Fitting an antibody to a colicin immunity protein

How does an antibody grip a helical surface where greasy side chains lie among acidic ones? It must cover the former without stranding the latter away from water or a partner. Our target is a colicin immunity protein from Gammaproteobacteria, and our binder is an antibody Fv. All structures and outcomes here are computed predictions, which real binding may not follow.

The target: MNDVQNRRILALLDMLYNTLGNKTTCKVCHKYFILILSVMNNLTINYGTETSPELSGISYEDANALITELILFIEDVDAENHEAYPGHLNEIKRILNFAIAA

The starting binder: VH: EVQLVESGGGLVQPGGSLRLSCAASGFTLSRYIMHWVRQAPGKGLEWVAGIRTDKGTTYYADSVKGRFTISADTSKNTAYLQMNSLRAEDTAVYYCARADYPGFGGFGYWGQGTLVTVSS VL: DIQMTQSPSSLSASVGDRVTITCRASQFVYDFSLAWYQQKPGKAPKLLIYGASYLQSGVPSRFSGSGSGTDFTLTISSLQPEDFATYYCQQARPRRKTFGQGTKVEIK

Predicted complex (target, then binder):
């Protein structure tokens, strides 16, 4: 159950990571790359090993919130809506901090 | 078990109003973007509106903007569609749906629909 | 808005046939935003495919999706009696979603 969910989330995050990597005009995209890589590495490490600690696990609802925010960020990057970028970054950090603390 | 149950459909005259409800169970509404989709008799699917329930941010199709208002009451785990200035072309079955972002916003969960008929 | 145009609008096929339905977007659509639905008369739509090619849980493996950019395809490798339905593509962006007009698959 968790392993299947983790593989699905990893594949989705990989697609979003590659999508953001193609945004050559977005200077803040590097911060999002770092956050996405951190999540992907945690999921990859625990998926390939035994029972994961809570640092590796992300709930379905937290994954939903994270992926929602990433797609909204991609849309704002496409629209060059620069005022929205800090809000997206802060919300993603909040989601990851809450998921890690749990 | 995730369930969505629409209610509030019926017969209304042009220019009238109706309020649709979507009662959710098996999940917390505040964690999702909820949507309304309609289907006129014998026609295809048309997205109507969406609400990011935690933020209150709303999105509308051009065909309903200014006439319809999507809202949510997280304490009742219920989403709403207020439909004003109704027209004959608003006649449809109205579905509520949950967008899941591990599915990139695809609608994995639908209600069974409620019929709205706008006729003189 | 991004217009989604399906082809064909309808088709007749026999059990066992390979069925291909196409969906063309009026502008670029990220692969992750492309979904496919099945709808039977009197029923709500059912999600089949998300992210252009990922099968929804519980969907038979005879369904597959492919394509990118503006051109997407749903394939049913061997049509079964329960597959006679109307199929819709959707671009599923969070702020504004659009469906194709539908493709009706009928028994020959």

Numbering runs sequentially along each chain. Binder residues are marked heavy-chain or light-chain; all others are the target's. Each variant is compared with the template, the best design so far.

Is the heavy-chain Pro102→Asn + light-chain Arg95→Lys variant predicted to retain less affinity than the template? Yes, far less. The proline rests against target Tyr60 and Asn64, and the arginine pairs with Glu75 and Asp76. The variant finds no reliable placement, so its contacts cannot tell us why.

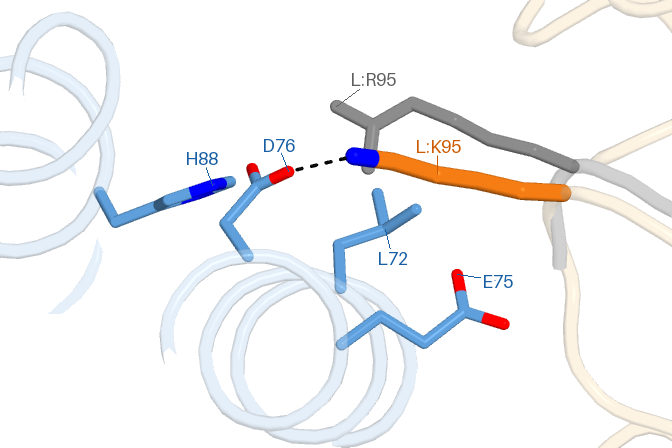
Light-chain Arg95→Lys near target Leu72, Glu75 and Asp76, with the old side chain gray, the new orange and the target blue. Throughout, dashed lines are the polar contacts of just the one model drawn; the description keeps to bonds found in a majority of the models.

Does heavy-chain Tyr32→Phe + Arg52→Trp weaken predicted binding? No, it strengthens it. The phenylalanine keeps target Glu61 and Asn64 and adds Tyr60. The tryptophan trades a salt bridge to Glu69 for contact with Ala65, Thr68 and Leu72, while heavy-chain Lys55 picks up Glu69. Extra buried surface plausibly helps, though neither swap is tested alone. This becomes the template.

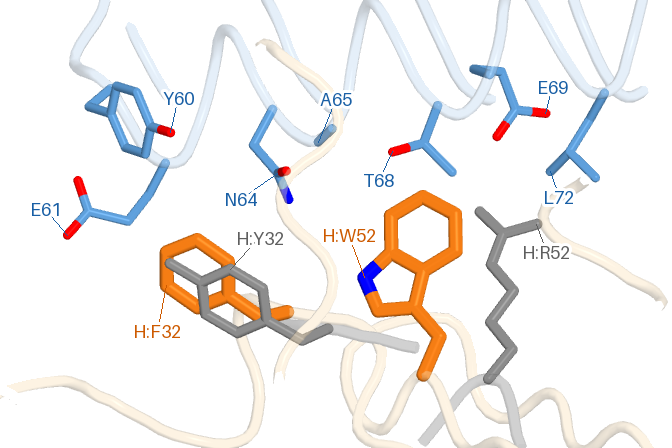
Heavy-chain Tyr32→Phe + Arg52→Trp beside target Tyr60, Ala65, Thr68 and Leu72.

Is modelled binding worse or better with heavy-chain Trp52→Lys + light-chain Arg95→Thr? Far worse. The lysine pairs with target Glu69 but leaves Ala65 and Thr68. The threonine offers Glu75 a hydrogen bond where arginine bridged to Glu75 and Asp76. Lost cover and lost charge may both matter.

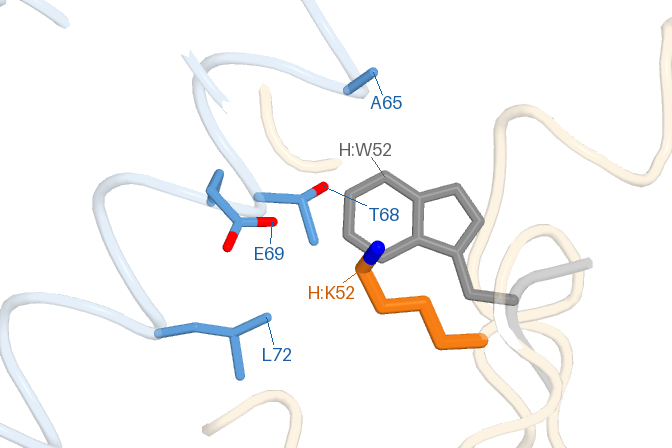
Heavy-chain Trp52→Lys near target Ala65, Thr68, Glu69 and Leu72.

With light-chain Phe32→Ile + Tyr50→Gln, should we expect the binder to hold on any differently? Yes, it loses much of its hold. The phenylalanine covers target Met15, Leu16, Thr19 and Ile71; the smaller isoleucine meets Leu37 as the binder shifts. The glutamine drops tyrosine's hydrogen bond to Arg8.

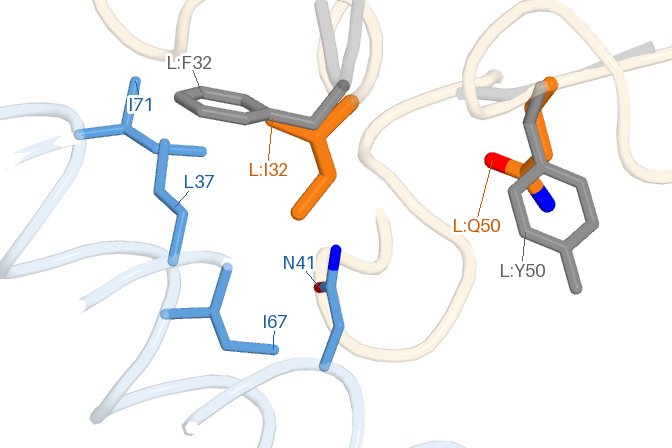
Light-chain Phe32→Ile + Tyr50→Gln, overlaid near target Leu37, Asn41, Ile67 and Ile71.

Does the heavy-chain Phe104→Tyr variant retain less predicted affinity? Yes, far less. Phenylalanine nestles among target Leu12, Met15, Leu16 and Ile71, whereas tyrosine finds no lasting contact and the binder moves. Presumably this greasy patch cannot accommodate a hydroxyl that needs a partner.

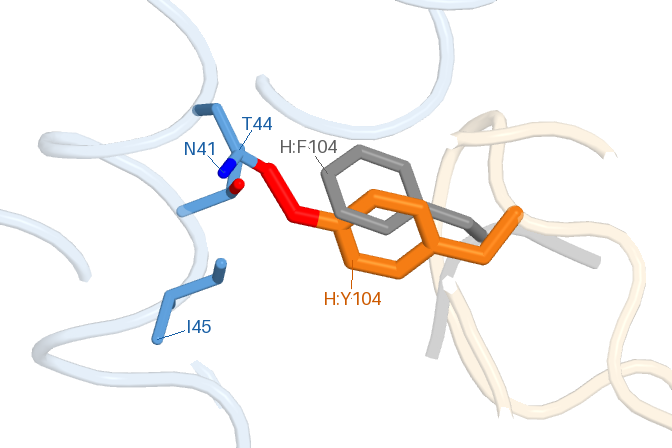
Heavy-chain Phe104→Tyr, overlaid near target Asn41, Thr44 and Ile45.

Does heavy-chain Asp100→Tyr + light-chain Phe32→His weaken modelled binding? Yes, greatly. Aspartate's hydrogen bond to target Tyr60 disappears, and the more polar histidine leaves the Met15 patch for Leu37 and Asn41. Either change could drive the accompanying shift.

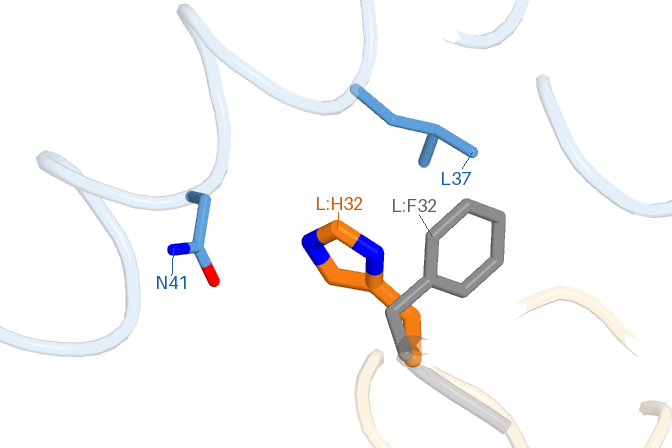
Light-chain Phe32→His, overlaid near target Leu37 and Asn41.

Is predicted binding worse or better with heavy-chain Tyr101→His + light-chain Tyr30→Asp? Much worse. The heavy-chain tyrosine lies across target Ile67, Thr68 and Ile71; histidine makes only a backbone hydrogen bond to Tyr60 in a displaced complex. The aspartate loses tyrosine's hydrogen bonds to Lys23 and Asp78, and Asp78 may repel it.

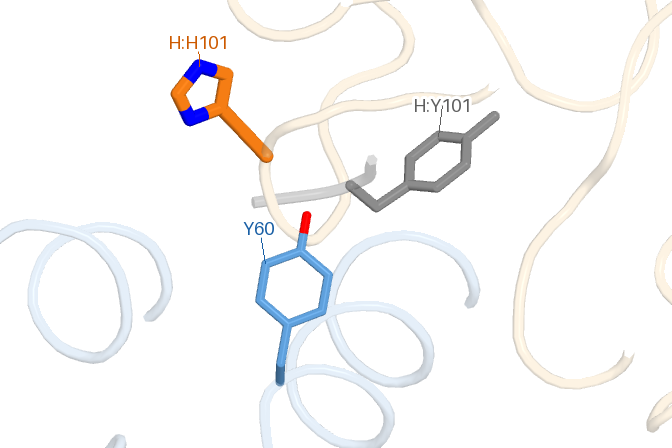
Heavy-chain Tyr101→His, overlaid near target Tyr60.

With heavy-chain Thr57→Ser + light-chain Tyr54→Ser, does the computed hold change? Yes, it improves. Neither serine steadily touches the target, and tyrosine's contact with Met15 is gone. Elsewhere, heavy-chain Pro102 and Phe104 gain Arg8, and light-chain Tyr30 reaches Met15. The loops may settle better, but the contacts give no clear cause. Both swaps enter the template.

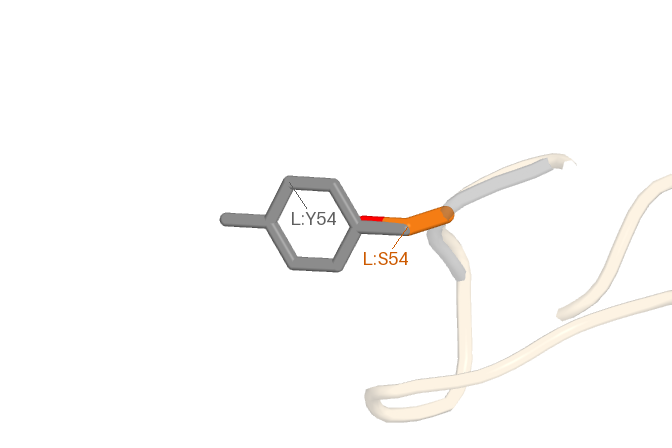
Light-chain Tyr54→Ser in overlay, with no target residue close enough to draw.

Is the light-chain Pro94→Ile variant expected to retain less affinity? Yes, it retains less. Isoleucine keeps proline's contacts with target Thr68, Ile71 and Leu72 and adds a backbone hydrogen bond to Glu75, yet heavy-chain Pro102 and Phe104 lose Arg8. Proline's rigidity may position the binder as a whole.

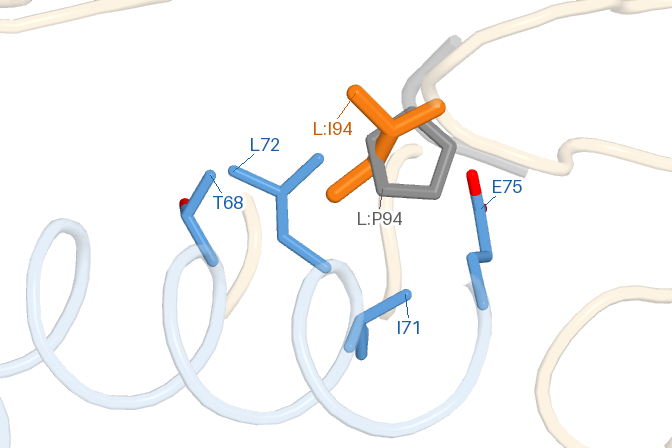
Light-chain Pro94→Ile, overlaid near target Thr68, Ile71, Leu72 and Glu75.

Does heavy-chain Asp100→Met + Tyr101→Val weaken predicted binding? Yes, severely. Methionine only grazes target Tyr60, losing the hydrogen bond, and valine touches Asn64 without covering Ile67, Thr68 or Ile71. The binder slides, and heavy-chain Arg31 loses its salt bridge to Asp62.

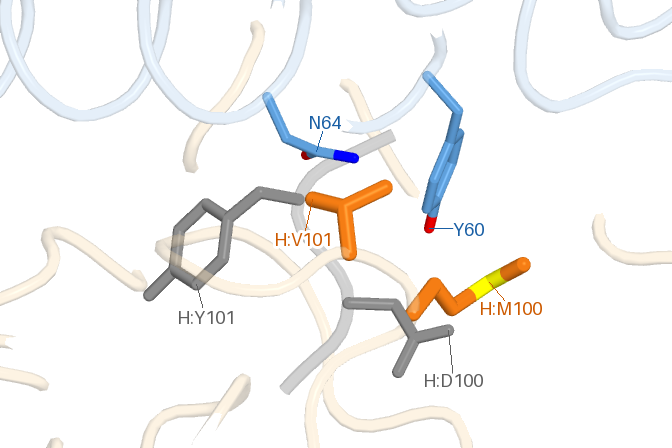
Heavy-chain Asp100→Met + Tyr101→Val, overlaid near target Tyr60 and Asn64.

Is modelled binding worse or better with light-chain Arg95→Lys alone? Worse. Lysine keeps target Leu72 and Asp76 but misses Glu75. The charge is the same, so arginine's broad guanidinium group probably suits these neighboring acids better.

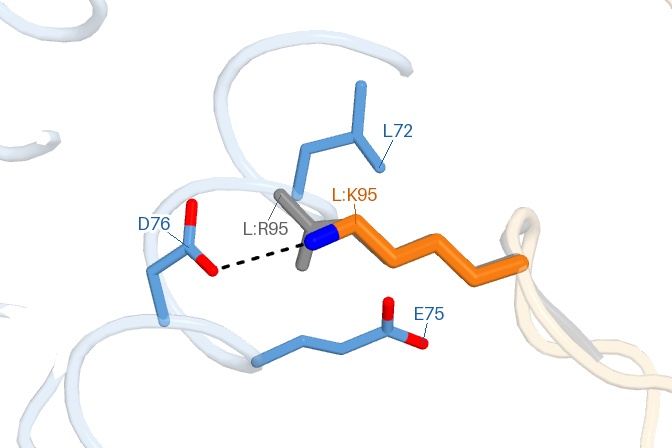
Light-chain Arg95→Lys, overlaid near target Leu72, Glu75 and Asp76.

With light-chain Tyr30→Trp, is the predicted grip any different? Yes, it loosens. Tryptophan keeps target Ile74 and the hydrogen bond to Asp78 but exchanges Met15 for His30 and Ile34. Heavy-chain Pro102 and Phe104 lose Arg8, suggesting that the larger ring pulls the interface askew.

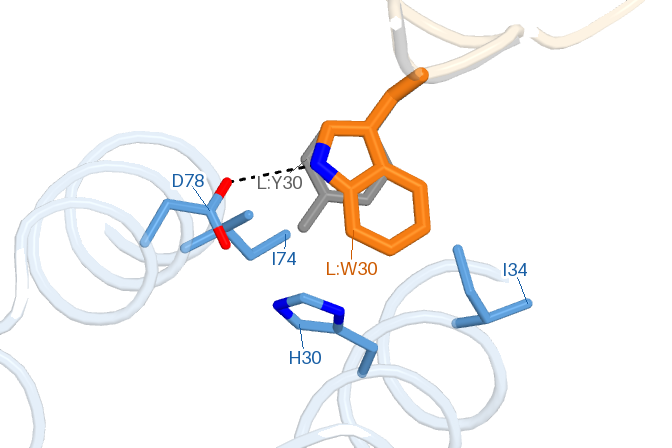
Light-chain Tyr30→Trp, overlaid near target His30, Ile34, Ile74 and Asp78.

Does the heavy-chain Ile33→Gln + light-chain Arg95→Ile variant retain less computed affinity? Yes, far less. The original isoleucine merely brushes target Thr68, while the arginine pairs with Glu75 and Asp76. Removing its charge is a reasonable suspect, but no dependable complex emerges to check this.

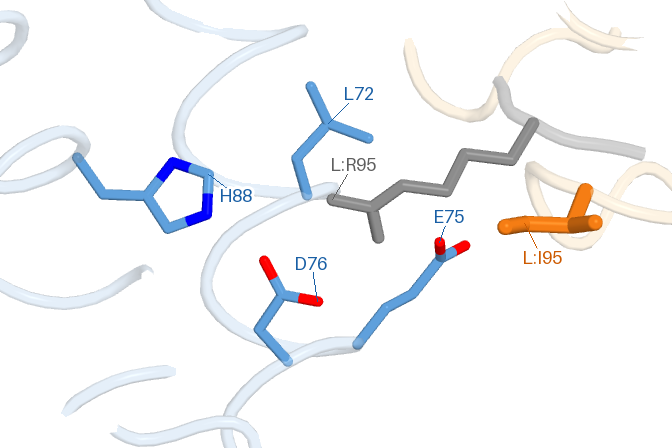
Light-chain Arg95→Ile, laid onto the template's pose near target Leu72, Glu75 and Asp76.

Does light-chain Pro94→Lys weaken predicted binding? Yes, it does. Lysine lies against target Glu75 without forming a salt bridge and abandons Thr68, Ile71 and Leu72 as the binder shifts. Again, a compact, rigid ring seems the better fit.

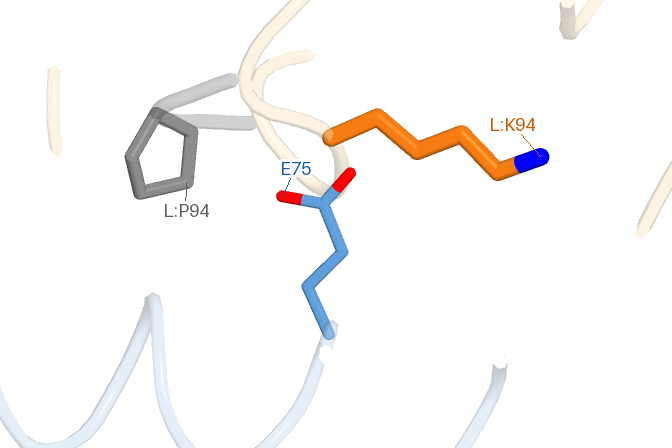
Light-chain Pro94→Lys, overlaid near target Glu75.

Is expected binding worse or better with light-chain Tyr30→Arg? Better. Arginine preserves the contacts with target Met15 and Ile74, adds a hydrogen bond to Thr19, and turns the hydrogen bond to Asp78 into a salt bridge. Its hydrocarbon stem and charged tip appear to suit this boundary between greasy and acidic surface. It joins the template.

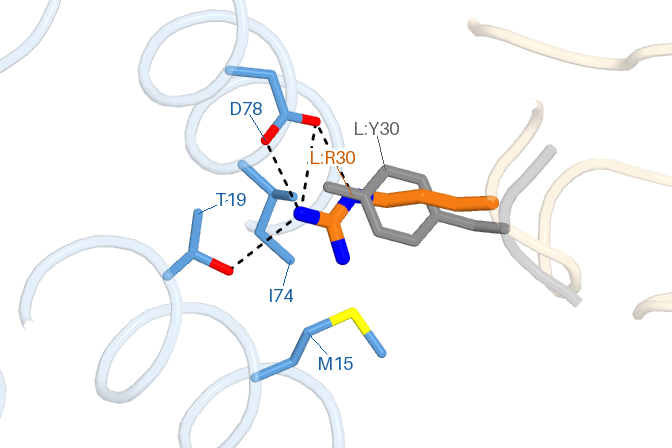
Light-chain Tyr30→Arg beside target Met15, Thr19, Ile74 and Asp78.

With light-chain Arg30→Phe + Pro94→Val, does the modelled hold change? Yes, it weakens sharply. Phenylalanine gives up target Met15, Thr19 and Asp78 for His30 and Ile34. Valine keeps proline's neighbors but lacks its ring. The binder shifts, and heavy-chain Asp100 loses its hydrogen bond to Tyr60.

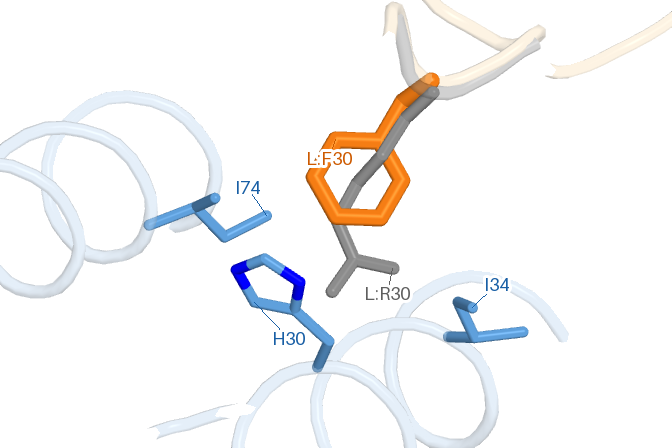
Light-chain Arg30→Phe, overlaid near target His30, Ile34 and Ile74.

The best design therefore carries heavy-chain Tyr32→Phe + Arg52→Trp + Thr57→Ser and light-chain Tyr30→Arg + Tyr54→Ser. It is predicted to bind far better than the start, with a confidently modelled interface.

Its sequence: VH: EVQLVESGGGLVQPGGSLRLSCAASGFTLSRFIMHWVRQAPGKGLEWVAGIWTDKGSTYYADSVKGRFTISADTSKNTAYLQMNSLRAEDTAVYYCARADYPGFGGFGYWGQGTLVTVSS VL: DIQMTQSPSSLSASVGDRVTITCRASQFVRDFSLAWYQQKPGKAPKLLIYGASSLQSGVPSRFSGSGSGTDFTLTISSLQPEDFATYYCQQARPRRKTFGQGTKVEIK

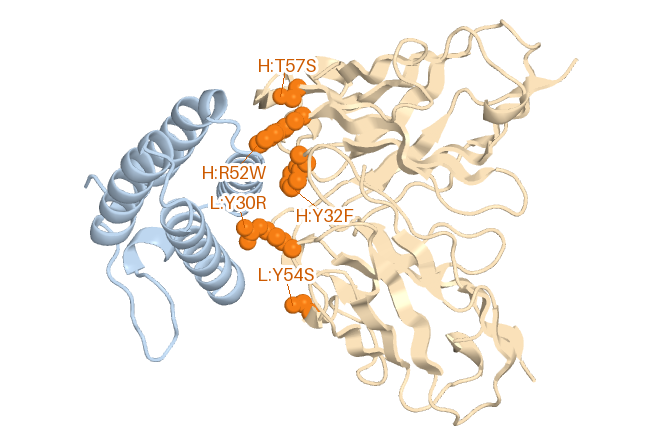
The final complex, target pale blue and binder pale orange, with changed side chains as orange spheres.

So what does this target want? The predictions favor rings over its exposed helices: heavy-chain Phe104 and light-chain Phe32 around Leu12, heavy-chain Tyr101 and light-chain Pro94 around Ile71, heavy-chain Trp52 over Ala65 and Thr68, and heavy-chain Phe32 and Pro102 by Tyr60. Around these, they favor positive charges facing the acids: light-chain Arg30 at Asp78, light-chain Arg93 and Arg95 at Glu75 and Asp76, and heavy-chain Arg31 at Glu61 and Asp62. Heavy-chain Asp100 and light-chain Tyr50 supply hydrogen bonds to Tyr60 and Arg8. Many of these preferences rest on paired swaps or contacts alone. The clearest warnings come from single swaps: avoid a hydroxyl on heavy-chain Phe104, tryptophan at light-chain position 30, replacing light-chain Pro94, and treating lysine as equivalent to light-chain Arg95.